# A helical minibinder against a bacterial CHC2 zinc finger domain-containing protein

Target sequence: MARIPDSEIERLRVEVSLARLVEASGVKLVQRGAEMVGACPFHADDTPSLSVSVAKNLFRCFGCDAGGGPIDWMMKREGVSFRHAVELLR

Starting binder sequence: GGEEEEEEDFEYLMRLVRRLMKLVSRAYREISEEEEEKRRKLEKLLRQLRNIYKFIEEDYEDGLSEEDKEWYMSRMETIFEELMEILQ

In silico complex, binder last:
């Protein structure tokens, strides 16, 4: 079974825009200073608690503790394994 | 330098989080119990502030970056604006 190179994983973490992934999945983001804010899709969220840092290319939900980079977003949003998420982002 | 600036940034952020927690807690106590929706929103803001407190501590263990500081400052500004909107 072929392993995904560590350099390819790092490339995806840096080069795949998390903000674009989040918006493509149907979450509207509004820029507020150093964060982009939206409703978290992982819990019932009527007080927008999802935050994306473009500078770090990471997200955190301050309401439900979800977080990570583009691969983590894809895993949780699509309900797929790490390897499957990487293949989807390649 | 750098270590002293990180500790100063940490203490500043923690002071801001605690002040904002006090403001939201006070608003929660003073708003009418009949304002159920506003009270629920204030409870959610308190939960966010507790998570910010925890994340700042975790990031400080690994080295608190300028990007971290800017991210948390922006989040706290968002919370403050939401607090003001609730209290209108």
């Amino acid at each position: 079974m072929a392993r995904i190179p560590d350099s390819e994983i790092e490339r995806l973490r840096v080069e795949v825009s998390l903000a674009r992934l989040v918006e493509a999945s149907g979450v509207k983001l509004v820029q507020r200073g150093a964060e982009m804010v939206g409703a978290c899709p992982f819990h019932a969220d009527d007080t927008p608690s999802l935050s994306v840092s473009v500078a770090k290319n990471l997200f955190r939900c301050f309401g439900c503790d979800a977080g990570g980079g583009p691969i983590d977003w894809m895993m949780k949003r699509e309900g797929v394994s790490f390897r499957h998420a990487v293949e989807l982002l390649r | 330098g750098g270590e002293e600036e990180e500790e100063e940034d940490f203490e500043y952020l923690m002071r801001l989080v605690r002040r904002l927690m006090k403001l939201v807690s006070r608003a929660y106590r003073e708003i009418s119990e009949e304002e159920e929706e506003k009270r629920r929103k204030l409870e959610k803001l308190l939960r966010q502030l507790r998570n910010i407190y925890k994340f700042i501590e975790e990031d400080y263990e690994d080295g608190l970056s300028e990007e971290d500081k800017e991210w948390y400052m922006s989040r706290m500004e968002t919370i403050f604006e939401e607090l003001m909107e609730i209290l209108q």

Helices 2 and 3 of the 88-residue binder lie across the target's strands, which carry Glu35 and Arg60, and neighbouring loops, which carry Asp46, Thr47, Lys56 and Phe62. All structures and binding outcomes here are computational estimates, and none has been measured.

## The surface around target Arg60 and Phe62

The first mutant combines Arg47Tyr, Phe55Tyr and Ser74Ala. Originally, Arg47 grazes target Phe62 and Gly63, Phe55 rests on target Arg60 and Phe62, and Ser74 hydrogen-bonds to the target's Ala34 backbone. With these mutations, the target is predicted to find the binder an essentially unchanged partner, and the starting design stays. Tyr47 lies closer against the same residues and Tyr55 adds a hydrogen bond to target Asp65, perhaps offsetting the bond that Ala74 cannot make.

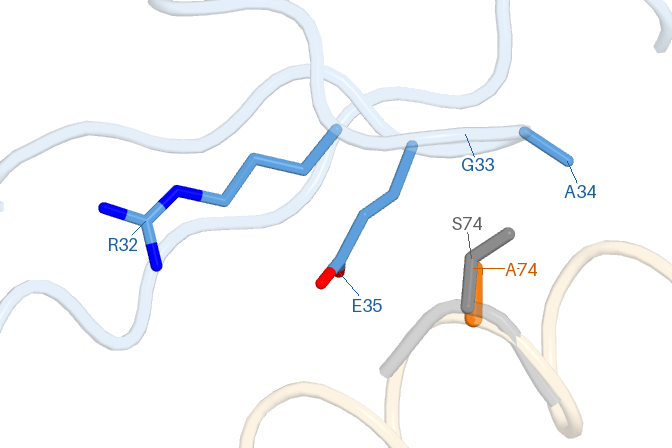
Ser74Ala beside target Gly33, Ala34 and Glu35, with the old side chain gray, the new one orange and target residues blue. Throughout, dashed lines are the polar contacts of just the one model drawn; the text counts only contacts that most of the models share.

Glu67Ile, Trp71Phe and Glu81Asp alter helix 3, where Glu67 touches target Lys56, Trp71 spans the target's strands and hydrogen-bonds to its Ser51, and Glu81 pairs with target Arg32. This mutant is a stronger predicted binder and becomes the best design so far. Phe71 covers much of the same surface and reaches target Phe62, while Ile67 only brushes Lys56 and Asp81 has no steady partner. The smaller ring may seat better, although no mutation is tested alone.

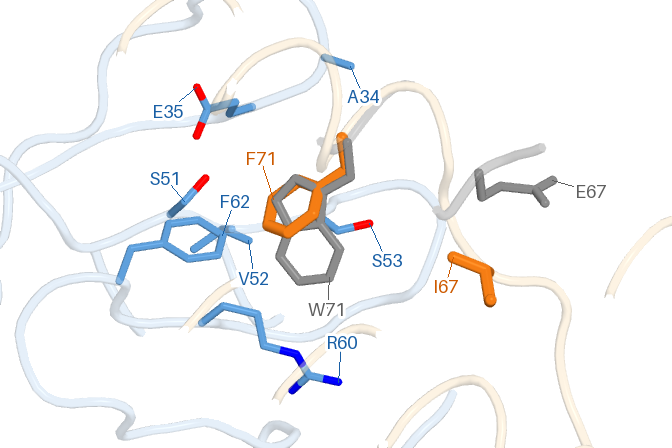
Trp71Phe and Glu67Ile with target Glu35, Ser51, Ser53, Arg60 and Phe62.

Lys44Ile, Lys54Arg and Phe71Tyr change two lysines, paired with target Asp46 and Asp65 respectively, and the ring lying on the strands. The mutant shows a large loss of predicted affinity. The binder shifts, both salt bridges disappear, and Tyr71 meets target Asp72, Met75 and Phe82, outside the original site. The added hydroxyl may fit poorly against the strands.

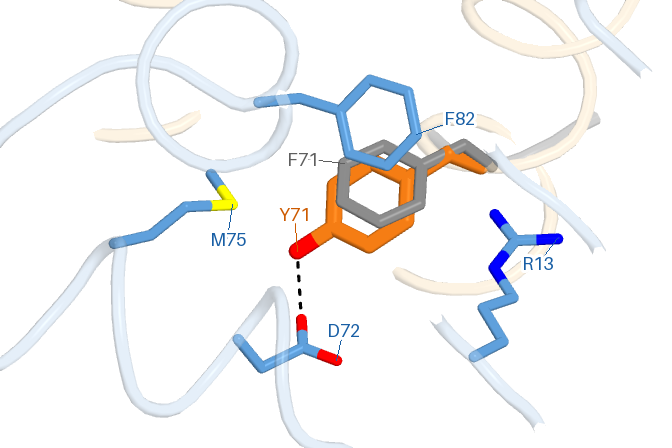
Phe71Tyr with target Asp72, Met75 and Phe82, the old binder overlaid on the new pose.

Gln48Arg, Asp59Ile and Tyr72Asn replace residues that contact target Phe62 (Gln48), Arg60 (Asp59) or both (Tyr72). They make the modelled interaction far weaker, with no reliable binding arrangement. Removing two polar partners of Arg60 at once is a plausible cause.

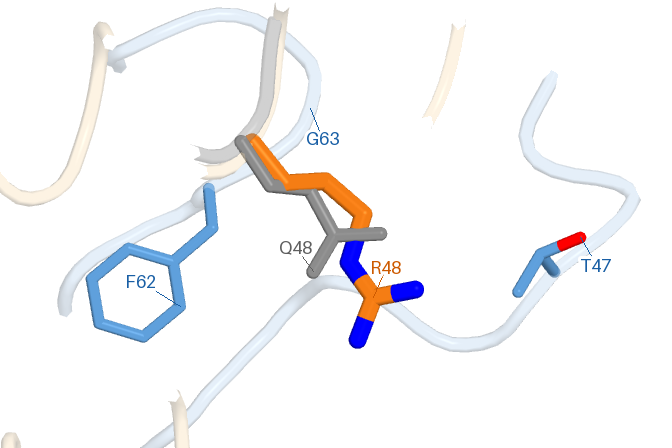
Gln48Arg near target Thr47, Phe62 and Gly63, with the mutant overlaid on the earlier design's pose.

In the Arg47Thr and Phe55Met mutant, the outgoing arginine skims target Phe62 and Gly63, and the outgoing ring lies on target Arg60, Phe62 and Asp65. Predicted affinity falls below that of the best design so far. Met55 keeps those neighbours, but Thr47 makes no lasting contact, and the binder moves so that its Gln48 and Asn51 no longer rest against Phe62. A rigid ring may hold this position better than a flexible chain.

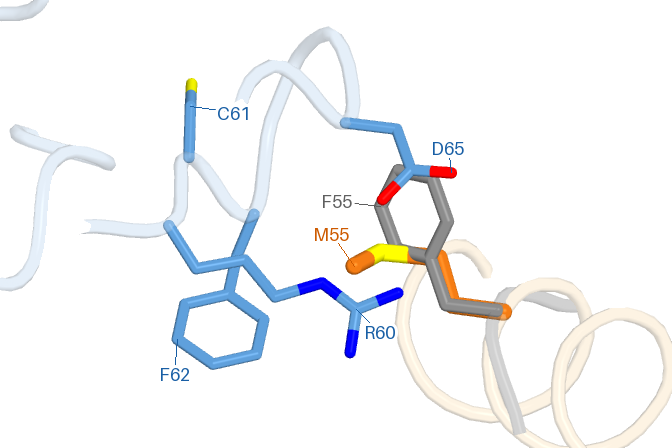
Phe55Met with target Arg60, Phe62 and Asp65, the old binder overlaid on the new pose.

## Target Glu35 and the Phe62 backbone

Lys44Arg and Thr78Val modify the partner of target Asp46 and a threonine lightly touching target Arg32 and Glu35. The mutant is expected to bind much less strongly. No dependable complex emerges, and the earlier contacts do not explain so large an effect from such conservative changes.

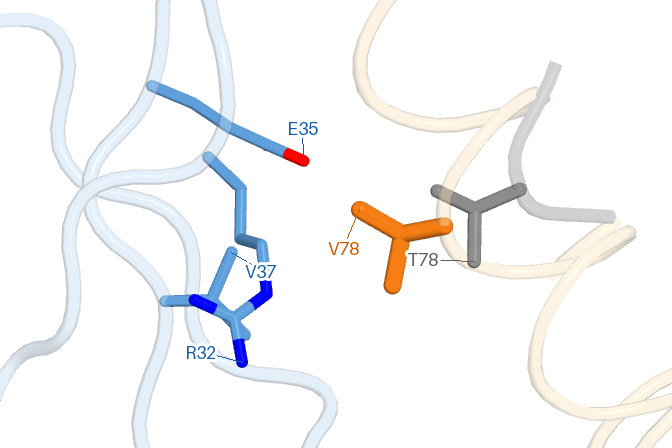
Thr78Val near target Arg32, Glu35 and Val37.

Asn51Leu comes with Ile67Val. Asn51 hydrogen-bonds to the backbone of target Phe62, and Ile67 just reaches target Lys56. The target is predicted to find this mutant a much looser partner. Leu51 still lies against the Phe62 loop, and Val67 touches target Ala55 and Lys56. Leucine cannot replace the amide's hydrogen bond, however, which may leave a backbone group unsatisfied.

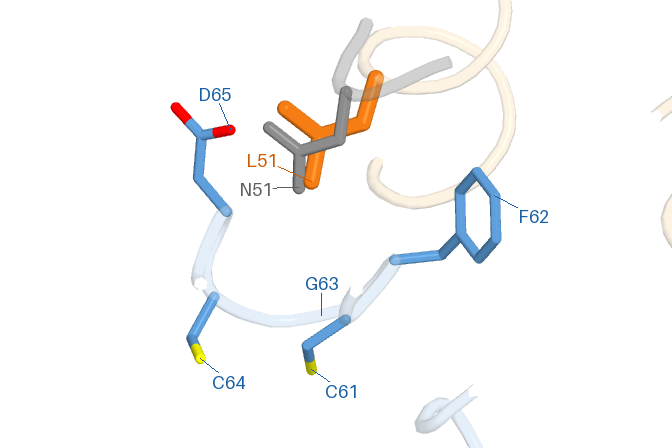
Asn51Leu against target Phe62, Gly63 and Asp65.

Lys54Arg, Ser65Asp and Arg75Tyr affect a lysine paired with target Asp65, a loop serine grazing target Lys56, and an arginine that forms a salt bridge with target Glu35 and leans on Phe62. Set against the best design so far, this is a far weaker predicted binder, with no trustworthy placement. Tyrosine lacks the charge that complements Glu35, a likely contributor.

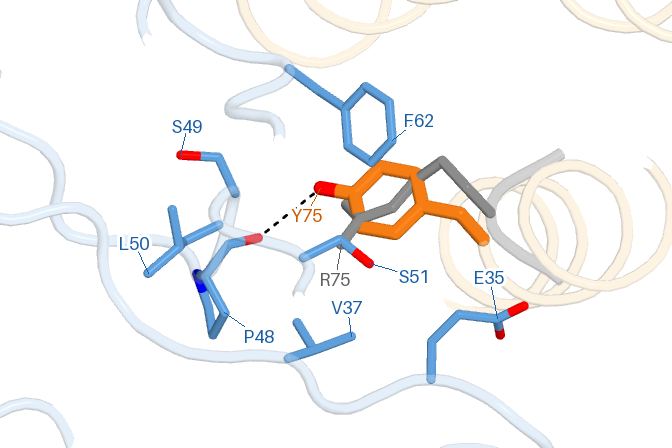
Arg75Tyr among target Glu35, Ser49, Ser51 and Phe62.

Asn51Gly and Arg75Leu remove the side chains bonded to the target's Phe62 backbone and to its Glu35. The mutant shows a large drop in computed affinity. In a shifted complex, Gly51 scarcely meets Phe62, and Leu75 contacts only that residue. Nonpolar contact apparently cannot replace the two polar links, and glycine may also loosen the helix.

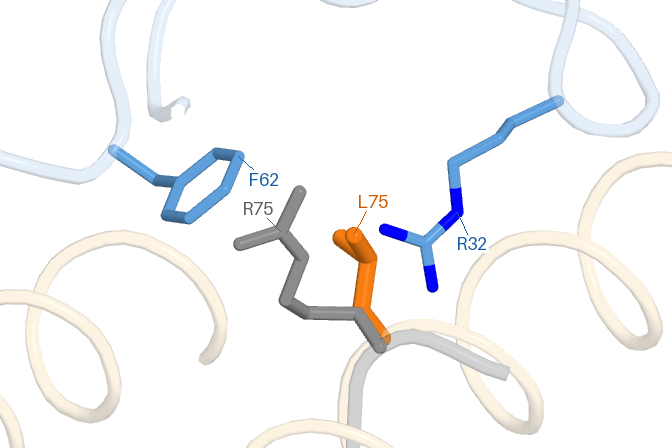
Arg75Leu with target Arg32 and Phe62, the old binder overlaid on the new pose.

Glu70Met and Arg75His replace a glutamate at the edge of target Ala34 and, again, the partner of target Glu35. They make the predicted interaction weaker. Met70 settles on Ala34 and His75 hydrogen-bonds to Glu35, but the salt bridge is gone, as is that between binder Asp59 and target Arg60. Histidine's hydrogen bond may explain why the loss is milder than with tyrosine or leucine.

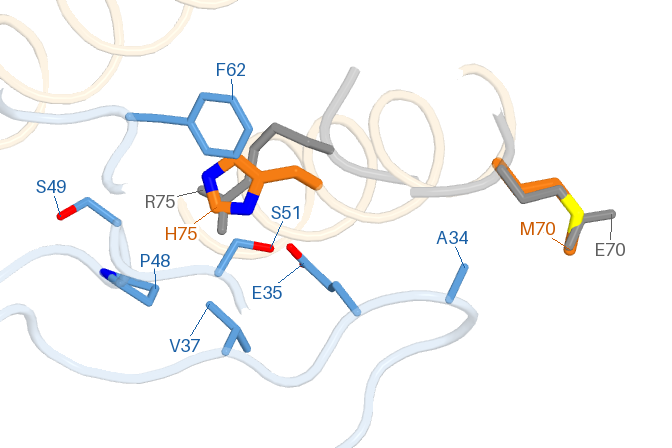
Arg75His and Glu70Met with target Ala34, Glu35, Ser49 and Phe62.

## The target's Thr47 loop and adjoining surfaces

Lys44Ser and Ile52Ala shorten two side chains on helix 2, one paired with target Asp46 and the other resting on target Phe62. Predicted affinity improves, and this mutant is now the best design so far. Ser44 hydrogen-bonds to target Thr47, which also gains contacts from binder Lys41, Leu45 and Gln48, while Ala52 still touches Phe62. Together, the smaller residues may let the helix approach the loop more closely.

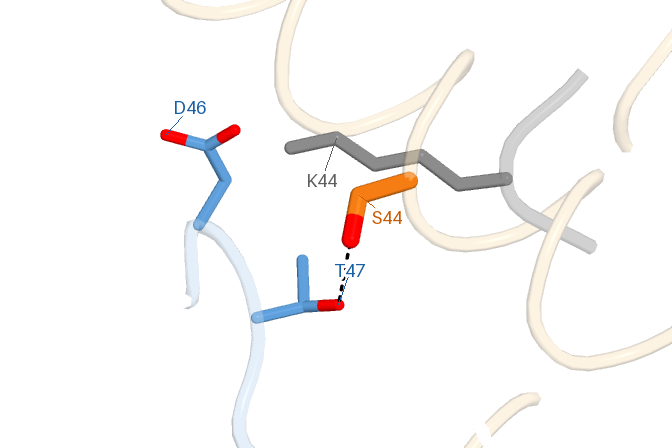
Lys44Ser beside target Asp46 and Thr47.

The next mutant carries Ser44His, Ser65Glu and Arg75Ala. Ser44 bonds to target Thr47, Ser65 has no regular partner, and Arg75 now engages the target's Pro48 and Leu50 backbone as well as Glu35. It is expected to bind far less strongly. His44 only skims the loop, Glu65 remains free, and Ala75 retains just Phe62. The lost polar bonds at both sites probably contribute.

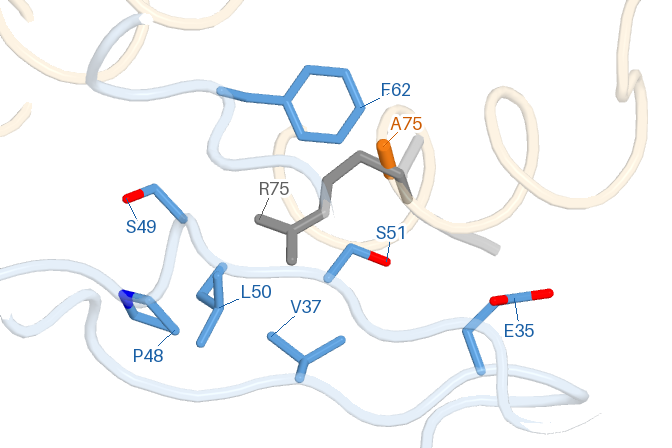
Arg75Ala among target Glu35, Pro48, Leu50 and Phe62.

Glu43Arg and Glu77Arg reverse two charges that have no steady contact with the target. The target is predicted to find the mutant about as tight a partner, and the mutations are not kept. Neither arginine engages it, which probably explains the tolerance. A salt bridge from binder Glu58 to target Arg60 disappears without evident cost.

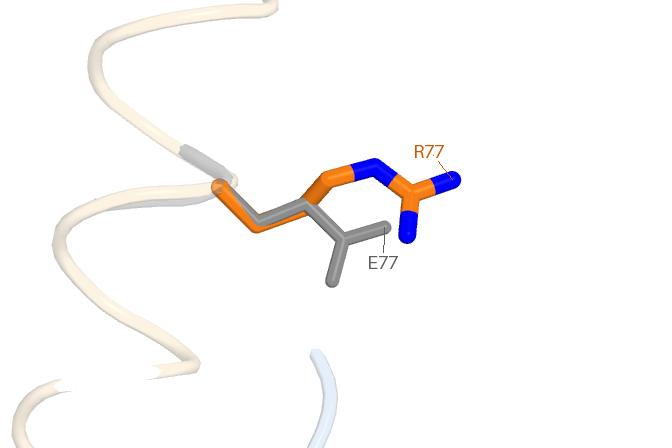
Glu77Arg, with no target residue near enough to be drawn.

Leu45Lys and Asp59Asn change a leucine resting on target Thr47 and an aspartate paired with target Arg60. The mutant is a much weaker predicted binder than the best design so far. Neither new residue holds a contact, and binder Lys41 and Ser44 lose interactions with Thr47. Helix 2 seems to lose a nonpolar support and a charged one together.

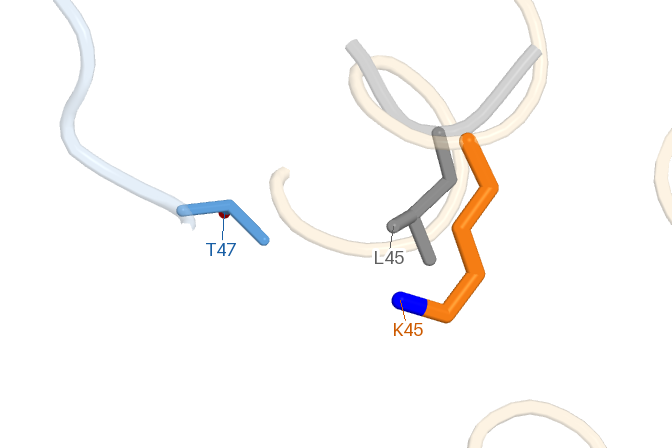
Leu45Lys beside target Thr47.

Asn51Phe and Arg75Trp put large rings in place of the residues bonded to the target's Phe62 backbone and its Glu35. The mutant shows a steep loss of predicted affinity, and its position on the target is uncertain. The rings may crowd the interface, and neither reproduces the original polar chemistry.

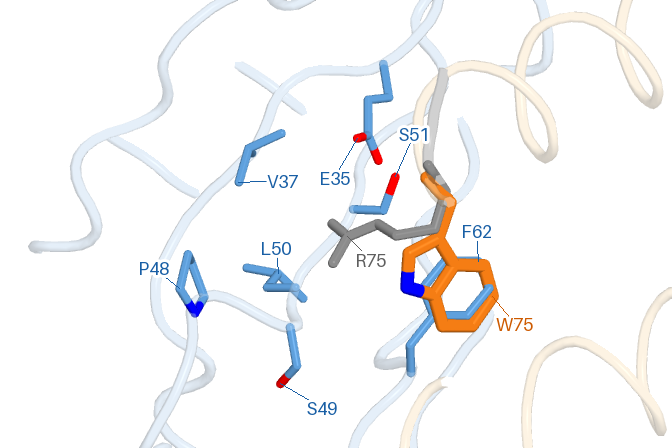
Arg75Trp near target Glu35, Pro48 and Phe62, with the mutant overlaid on the earlier design's pose.

Lys41Ile, Phe55Val and Ser74Gly replace residues touching target Thr47, target Arg60 and Phe62, and target Gly33 to Glu35, respectively. They make the modelled interaction much weaker. Ile41 and Gly74 keep only marginal contact, and Val55 no longer reaches Phe62. Thinner packing in all three places is the likely reason.

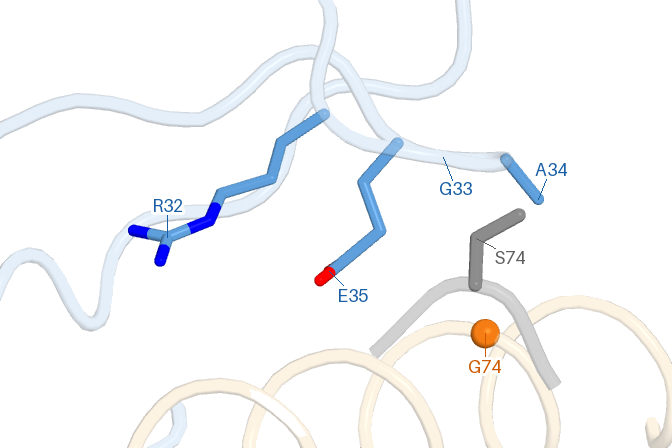
Ser74Gly beside target Gly33, Ala34 and Glu35.

Lys54Arg and Phe55Tyr alter a lysine that now lacks a steady partner and the ring on target Arg60 and Phe62. Predicted affinity is about the same, so neither mutation is adopted. Arg54 pairs with target Asp65, and Tyr55 keeps its packing while hydrogen-bonding to the target's Cys61 and Cys64 backbone. These exposed bonds may add little over bonds to water. The result also suggests that Lys54Arg did not drive the earlier losses it accompanied.

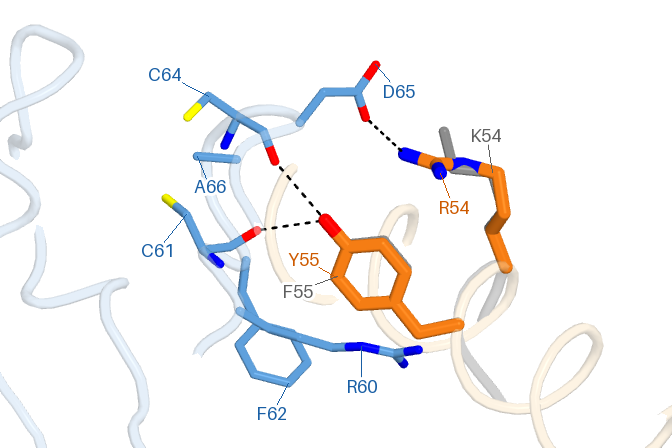
Phe55Tyr and Lys54Arg with target Arg60, Cys61, Phe62, Cys64 and Asp65.

## The complete interface

The best design overall carries Lys44Ser, Ile52Ala, Glu67Ile, Trp71Phe and Glu81Asp. It is predicted to bind more strongly than the starting design, with a confidently modelled interface.

Final binder sequence: GGEEEEEEDFEYLMRLVRRLMKLVSRAYREISEEEEEKRRKLESLLRQLRNAYKFIEEDYEDGLSEIDKEFYMSRMETIFDELMEILQ

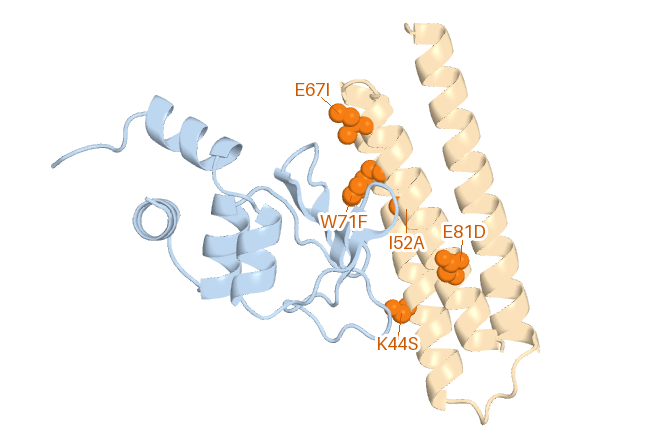
The final complex, with the target pale blue, the binder pale orange and side chains that differ from the start as orange spheres.

Because mutations were tested in groups, preferences at single positions are inferences. The predictions favor a binder that surrounds target Phe62, with Phe or Tyr at position 55, Phe at 71, and Asn51 bonding to the backbone. They favor Arg75 opposite target Glu35, and Asp59 and Tyr72 opposite target Arg60. Near target Thr47, they favor a small polar residue at 44, paired with Ala52 and supported by Leu45. Binder positions 43 and 77 appear tolerant, and extra peripheral bonds bring no clear predicted gain. The changes to avoid are replacing Arg75 or Asn51, removing the charge at 59 or the ring at 55, and probably adding a hydroxyl at 71.